Nanobody design against a betaproteobacterial pyridoxamine 5'-phosphate oxidase N-terminal domain-containing protein

Target sequence: MDATQNLTLRRLLRSRAVAALGTVEKGEPFVSMVPYILHGAGADFLIHVSGLSAHTRQMLAQPRVSIMVSAAEDAVGDDGAAIQAQALPRVTVQGNATRIDPASRAYAAGKAAYLERFPSAQQMFELPGFSLFAISPRSARFIAGFGKAHSLSQETWAQAVGPA

Starting nanobody (the binder), numbered sequentially along its chain: QVQLVESGGGLVQAGGSLRLSCAASGSTSGIDDMGWYRQAPGKERELVAAIEIARGDTYYADSVKGRFTISRDNAKNTVYLQMNSLKPEDTAVYYCAALDLPQYKEYWGQGTQVTVSS

Predicted structure:
């Protein structure tokens, strides 16, 4: 991907606050909505989720997940025209979900970064049932627009989305 | 606002059974999931069993699979934990919890002690 395509992907990810999370239980797919941030050199997705939620239990039982971010349905192109549904920018990421140990330095850093984006979530970090998960990307498929598709490896994801 | 009240804890010999109840009251229409956690002295609180209210899907920790059954009576807004074949390792305070996804809130009961003697 070139610099313009990297910028388009970063703009997509920064413009959205929630993602679709795909999890699996006994061979059955499940999809849910989660708030997220991107964090660290690998540009992991960090999510803060309740142990009572189906997706949390499913990630603990089987860590292979997918996560998708898409532009709003009412997004407009650079010319101000409506974007056709099939042309909406979007990215699907295959990754591994790992619970972050609350006693670790990674947890403290991830919590600080998450609260920087979502200050209202501070009360949720005080709840005993919530956990912080990292979804580490293995691969991604980025649709920048009509006819503009890109496959990313773990390394090219980190280069495109991670810290400059 | 949701209030959760547990009952049914107590002392039982190994191999015995207990049934815990958790009654939910207040603004319960937004509750998506309910479940049971337990905390033994010096250990972290752990999820034991959960039930999704709409579909009735259940979850069990590996340590209790085949021995514990979670169930719900929607008419009473009550969740039950049937605990069979109890072991001394099951000794803990058991807490009922509920998740309100629309408000992104978690509610907790006061806890009920379960003690399994050898």

All structures and outcomes here come from a computational model, so they are plausible predictions that no measurement has checked.

Trial 1. What does D33V/E106A, in CDR1 and CDR3, do to the starting design? Prediction: it is highly damaging. At the start, binder D33 rests against target L52, while binder E106 hydrogen-bonds to target S50 and the backbone of G129 and lies against G129 and F130. With both replaced, the model cannot place the binder reliably. Alanine cannot make those side-chain hydrogen bonds, which is a likely cause, although D33V may share the responsibility. The starting design remains the incumbent, the best design so far.

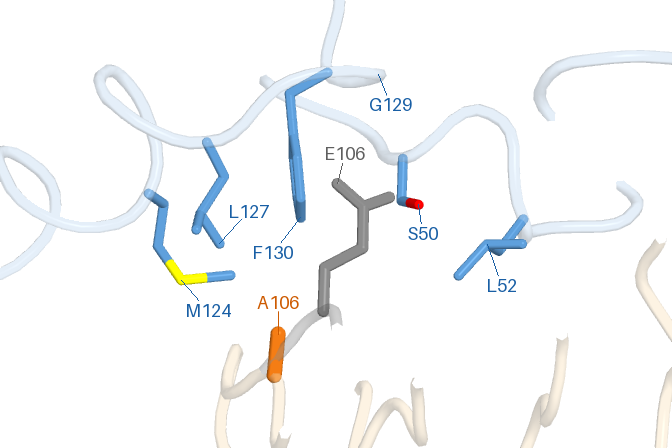
E106A near target S50, G129 and F130, with the old side chain gray, the new one orange and the target's residues blue. Each close-up shows one of several predicted models, with close polar atoms joined by dashes; a bond that most other predictions lack is treated as absent in the text.

Trial 2. How does the binder respond to G35D in CDR1? Prediction: the variant scores far below the incumbent. Binder G35 only grazes target L52, and with aspartate there, no dependable binding arrangement emerges. Glycine has no side chain, so it probably leaves room for the target's leucine. Aspartate would put both bulk and charge beside that hydrophobic group, a poor match in this orientation. The mutation is dropped.

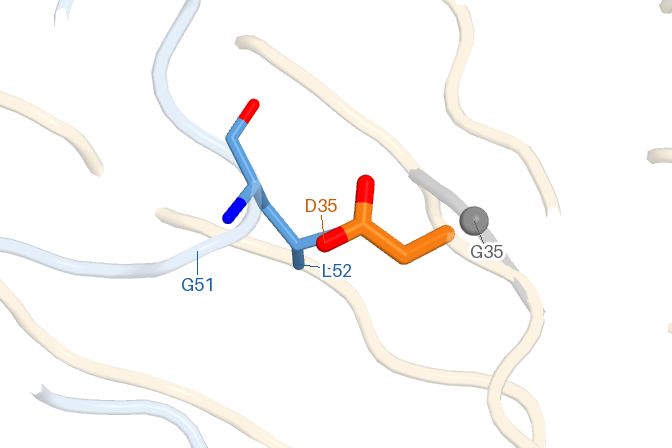
G35D beside target G51 and L52, with the variant laid onto the earlier design's pose.

Trial 3. What follows from R55D/Y104P, in CDR2 and CDR3? Prediction: the effect is negative. Binder R55 brushes target F30, whereas D55 has no lasting contact. Binder Y104 hydrogen-bonds to the backbone of target H48 and leans on F130; proline gives up both and meets target M124 instead. Elsewhere, binder E44 gains a salt bridge to target R99 but also comes near the like-charged target D101. Losing the aromatic ring and its hydrogen bond plausibly matters, though the two mutations cannot be separated. Neither is kept.

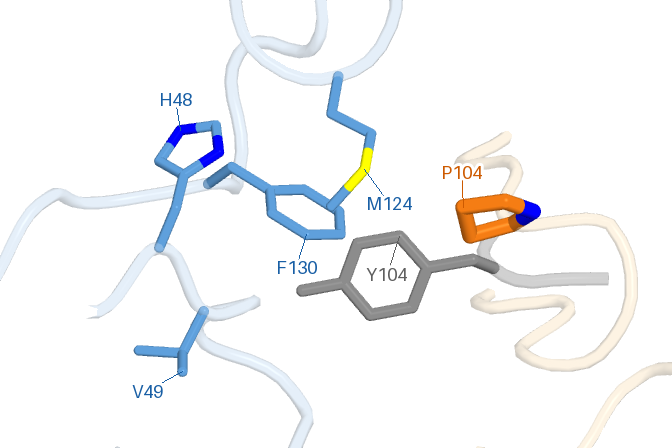
Y104P with target H48, V49, M124 and F130.

Trial 4. Where does G35D/L99G, in CDR1 and CDR3, leave the design? Prediction: it is tolerated, scoring about level with the incumbent, but the binder sits differently on the target. Binder L99 originally nestles against target S50 and L52. In the new arrangement G99 only skims target R14, and D35 skims target L7. The similar outcome therefore does not show that the original site accepts aspartate at 35 or can do without a side chain at 99. The incumbent stays.

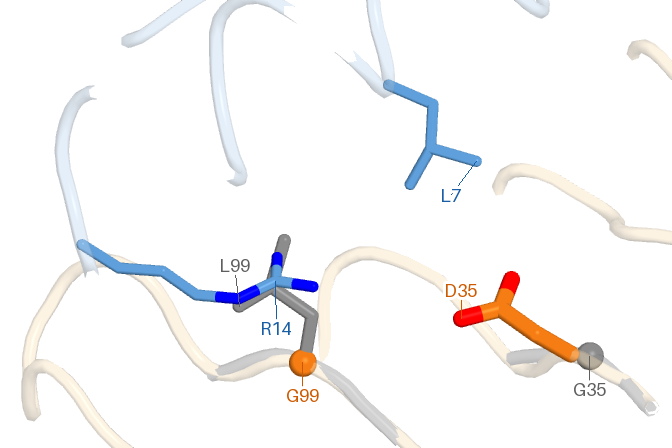
G35D/L99G near target L7 and R14, with the old binder laid onto the new pose.

Trial 5. How does the CDR2 pair A50D/Y59Q fare? Prediction: it comes out far behind. Binder A50 makes glancing contact with target L52 and R57, and binder Y59 lies against R57, in a target helix. The variant has no convincing placement on the target. An aspartate might seem a natural partner for arginine, but here it would also sit next to a leucine, and glutamine removes the ring that the arginine rests on. Either could account for the result, and both are discarded.

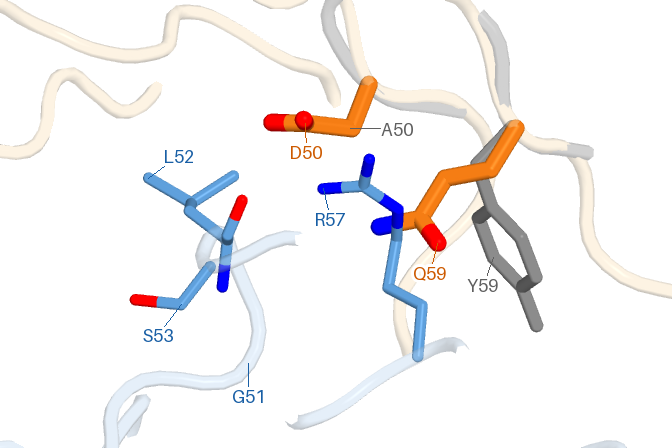
A50D/Y59Q near target L52 and R57, with the variant laid onto the earlier design's pose.

Trial 6. What is the effect of A97G/L99I in CDR3? Prediction: it is strongly negative. In the incumbent, binder A97 lightly touches target L52, and binder L99 sits against S50 and L52. After the change the model is unsure where the binder belongs. Both mutations look modest, yet glycine removes a methyl group and loosens the backbone, while isoleucine moves the side chain's branch closer to the backbone. Together they may spoil the fit around the target's leucine. The starting design is retained.

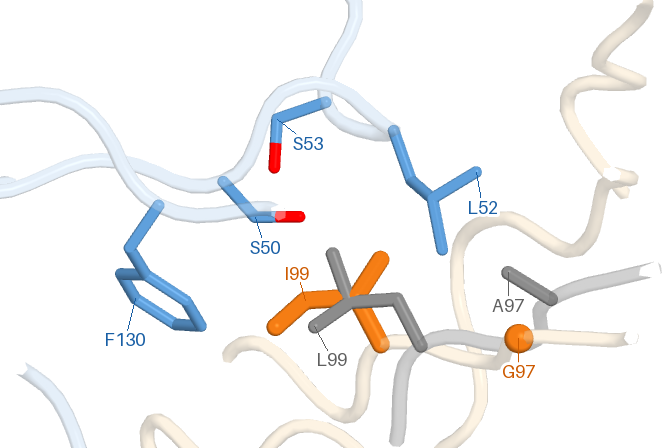
A97G/L99I with target S50, L52, S53 and F130.

Trial 7. What happens with Y59E/L99Y, in CDR2 and CDR3? Prediction: the pair is severely damaging. The contacts of binder Y59 with target R57, and of binder L99 with target S50 and L52, give way to a complex too uncertain to interpret. Glutamate offers the arginine an opposite charge but takes away the flat ring. Tyrosine at 99 brings a larger ring and a hydroxyl that may be hard to bury. The trial cannot tell which is responsible, and neither goes forward.

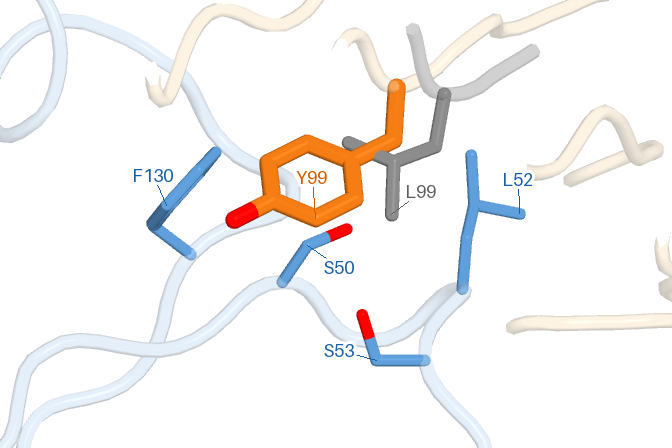
L99Y with target S50, L52, S53 and F130.

Trial 8. How does T58I/Y104R, in CDR2 and CDR3, compare with the incumbent? Prediction: it scores below it. Binder position 58 has no persistent target contact as either threonine or isoleucine. At binder 104, arginine loses tyrosine's hydrogen bond to the target H48 backbone and its contact with F130, and only grazes target P35 and M124. This suggests that a long, flexible, charged side chain fills this largely hydrophobic spot less well than a ring, though an indirect effect of T58I remains possible. The incumbent is unchanged.

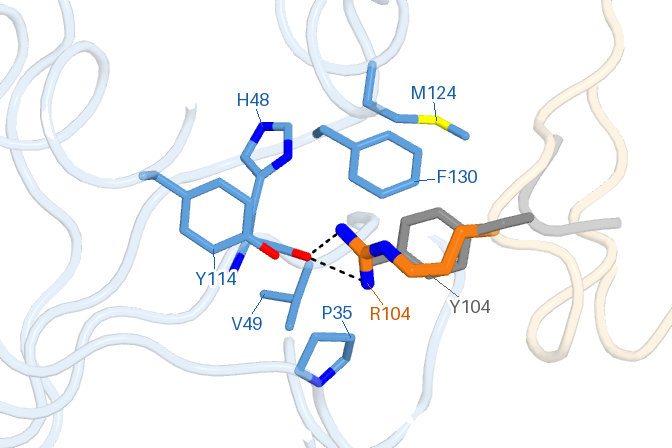
Y104R among target P35, H48, M124 and F130.

Trial 9. What does Y59F/Y104H, in CDR2 and CDR3, bring? Prediction: it is advantageous. Binder F59 still lies against target R57, so that contact does not need the tyrosine hydroxyl. Binder H104 hydrogen-bonds to target H48 and fits against H48, A121, M124 and F130, a broader set of neighbours than tyrosine had. Binder E106 also gains contact with target L52. Histidine's compact, polar ring may settle better here while still offering a hydrogen bond, but the gain belongs to the pair. Both mutations enter the new incumbent.

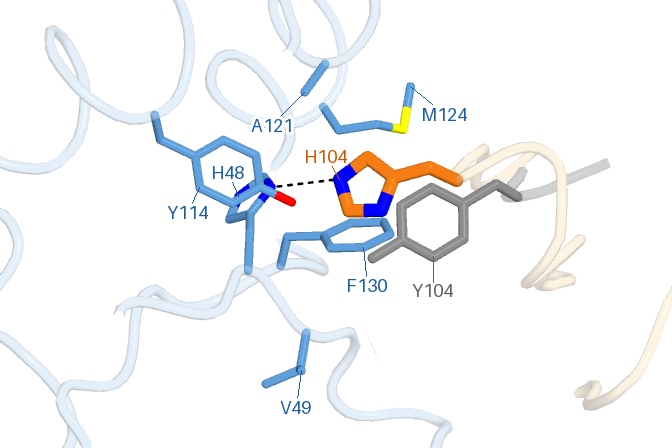
Y104H among target H48, A121, M124 and F130.

Trial 10. What comes of adding D33E/L99I, in CDR1 and CDR3? Prediction: the variant falls behind the incumbent. The longer binder E33 keeps its contact with target L52 and reaches S53, hydrogen-bonding to its backbone. Binder I99 touches target S50, L52 and F130, just as L99 does in this incumbent. The only contact lost is between binder E106 and target L52, so the contacts explain little, and an extra hydrogen bond is no guarantee of improvement. Isoleucine at 99 has now appeared in two losing pairs, which casts suspicion on its shape without settling the matter. Both mutations are set aside.

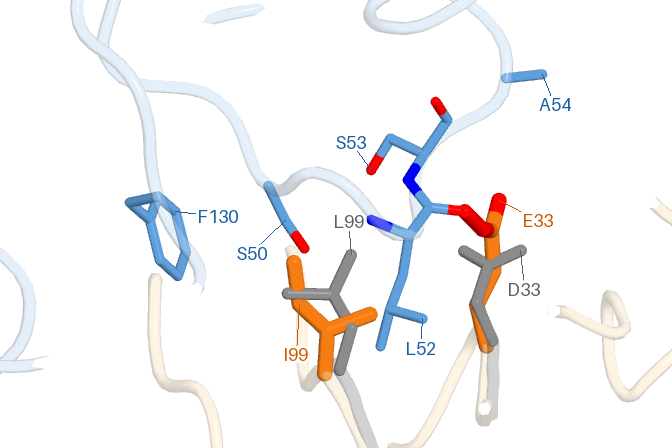
D33E/L99I with target S50, L52, S53 and F130.

Trial 11. What does shortening a CDR3 side chain with E106D do? Prediction: the effect is positive. Aspartate keeps the hydrogen bond to target S50 and the contact with F130, while letting go of L52 and G129. Its neighbours adjust: binder H104 now rests on target P35 and hydrogen-bonds to the H48 backbone, and binder K105 takes over from H104 against target M124. The shorter acid appears to preserve the polar link while letting the loop seat more comfortably. This lone mutation earns the credit and joins Y59F/Y104H in the incumbent.

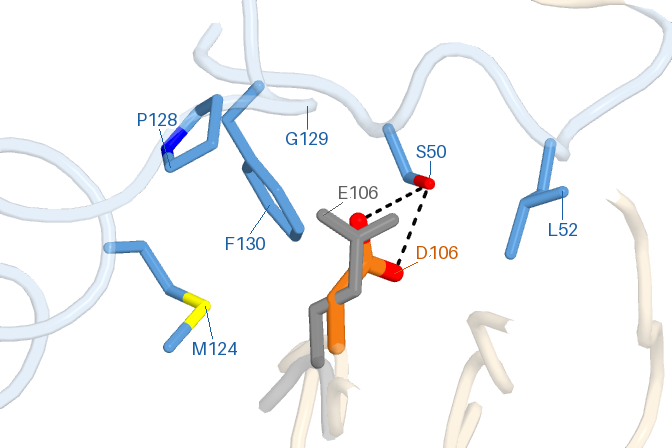
E106D near target S50, L52, G129 and F130.

Trial 12. How does the design respond to L99F/L101E in CDR3? Prediction: it comes out ahead. Binder L99 in the current incumbent meets target S50 and L52, and F99 keeps both while also reaching F130. A broad, nonpolar ring suits a surface formed partly by leucine and phenylalanine, and it lacks the hydroxyl of the tyrosine in trial 7. Binder position 101 stays clear of regular target contact before and after. F99 is thus the more visible explanation, but replacing a hydrophobic side chain with glutamate at 101 could help indirectly. Both are carried forward.

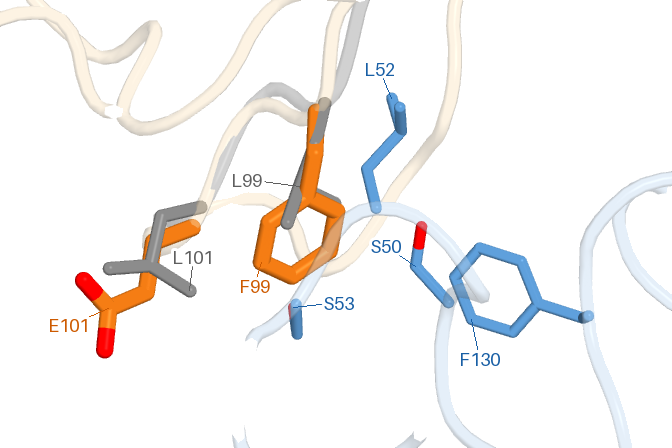
L99F/L101E with target S50, L52, S53 and F130.

Trial 13. What is the result of A98Y/F99M in CDR3? Prediction: it is damaging. Despite its size, binder Y98 only brushes target L52, as alanine did. Binder M99 touches the same target residues as phenylalanine: S50, L52 and F130. With the partners unchanged, the contacts do not explain the decline. Flexible methionine may fill the space less firmly than a rigid ring, or the tyrosine may strain the loop. The incumbent keeps A98 and F99.

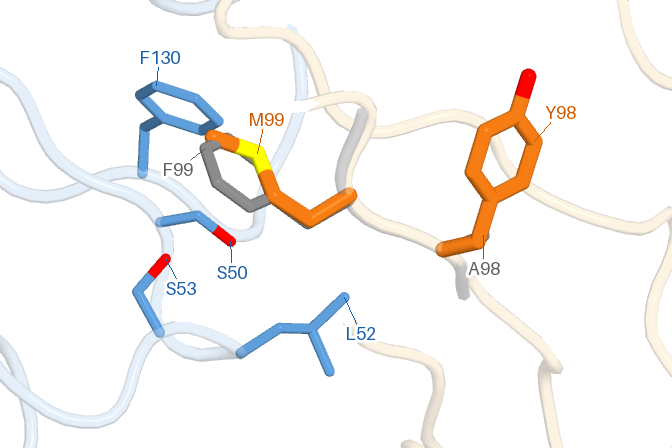
A98Y/F99M with target S50, L52, S53 and F130.

Trial 14. How does F59I in CDR2 fare? Prediction: it scores below the incumbent. Binder I59 still touches target R57, so the difference probably lies in the kind of contact. An aromatic face can lie along an arginine and interact favorably with its positive charge, which a branched aliphatic side chain cannot do in the same way. That reading also fits the losing pairs with glutamine or glutamate at 59. F59 stays.

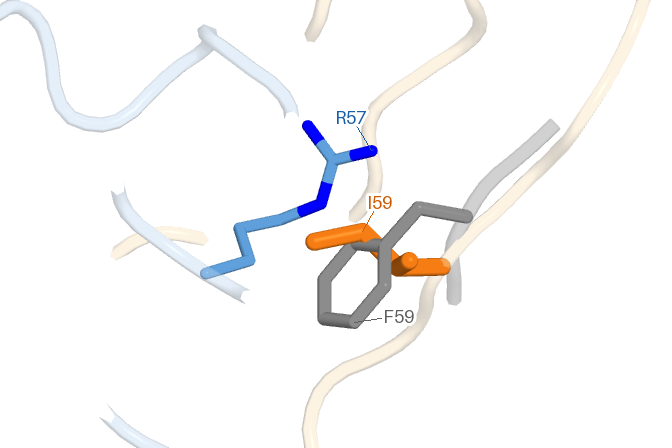
F59I beside target R57.

Trial 15. What does D106L in CDR3 do? Prediction: the variant lands far behind the incumbent. Binder L106 touches target L52, G129 and F130, but it cannot make aspartate's hydrogen bond to S50, and binder H104 loses contact with target P35. The added hydrophobic contact apparently cannot replace the polar link. This agrees with trial 1, where another nonpolar residue at 106 was part of a large loss. D106 is kept.

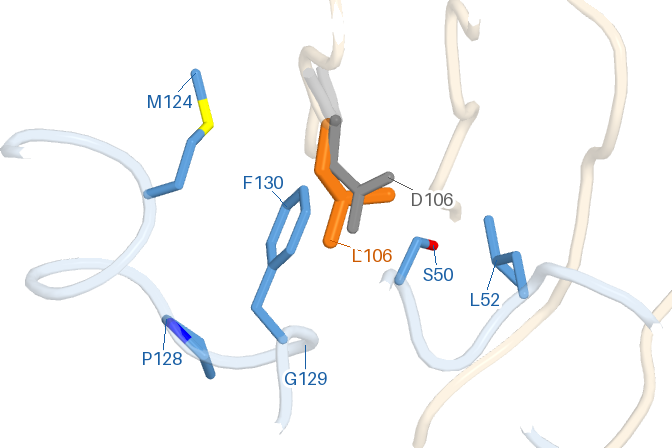
D106L near target S50, L52, G129 and F130.

The best design overall is the incumbent from trial 12, which carries Y59F/L99F/L101E/Y104H/E106D. It scores far above the start in the prediction, and its interface is modelled with confidence.

Final sequence: QVQLVESGGGLVQAGGSLRLSCAASGSTSGIDDMGWYRQAPGKERELVAAIEIARGDTFYADSVKGRFTISRDNAKNTVYLQMNSLKPEDTAVYYCAAFDEPQHKDYWGQGTQVTVSS

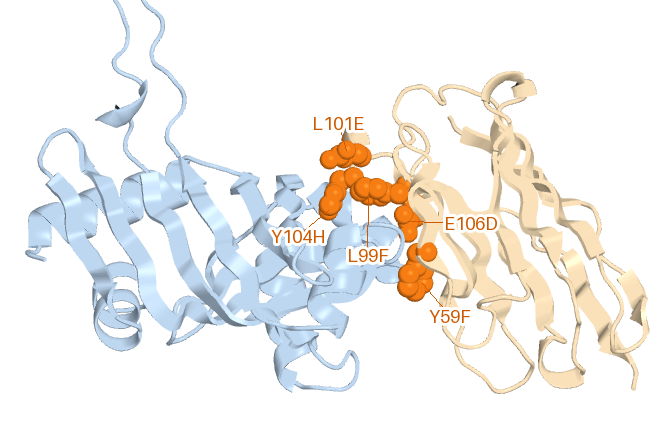
The whole final complex, with the target pale blue, the binder pale orange and the side chains that differ from the start as orange spheres.

What does this target want from a binder? The predictions favor a CDR3 that covers target H48, S50, L52 and F130 with a mix of rings and hydrogen bonds. At binder 106 they favor an acid that bonds to S50, with aspartate ahead of glutamate. At 104 they favor a ring that can bond to the H48 backbone, with histidine also fitting against P35 and F130. At 99 they favor phenylalanine across S50, L52 and F130. Outside CDR3, binder 59 does best as an aromatic residue against target R57. The choices at 99 and 104 rest on paired mutations and are less certain than those at 106 and 59.

Around this core, binder D33 and Y37 lie against target L52, K105 against M124, and framework residues R45 and W108 against P128. Of these, only D33 was varied, and never alone. The predictions argue against a nonpolar residue at 106, a nonaromatic one at 59 and, in this orientation, aspartate at 35 beside target L52. More tentatively, they disfavor proline or arginine at 104 and isoleucine, methionine or tyrosine at 99.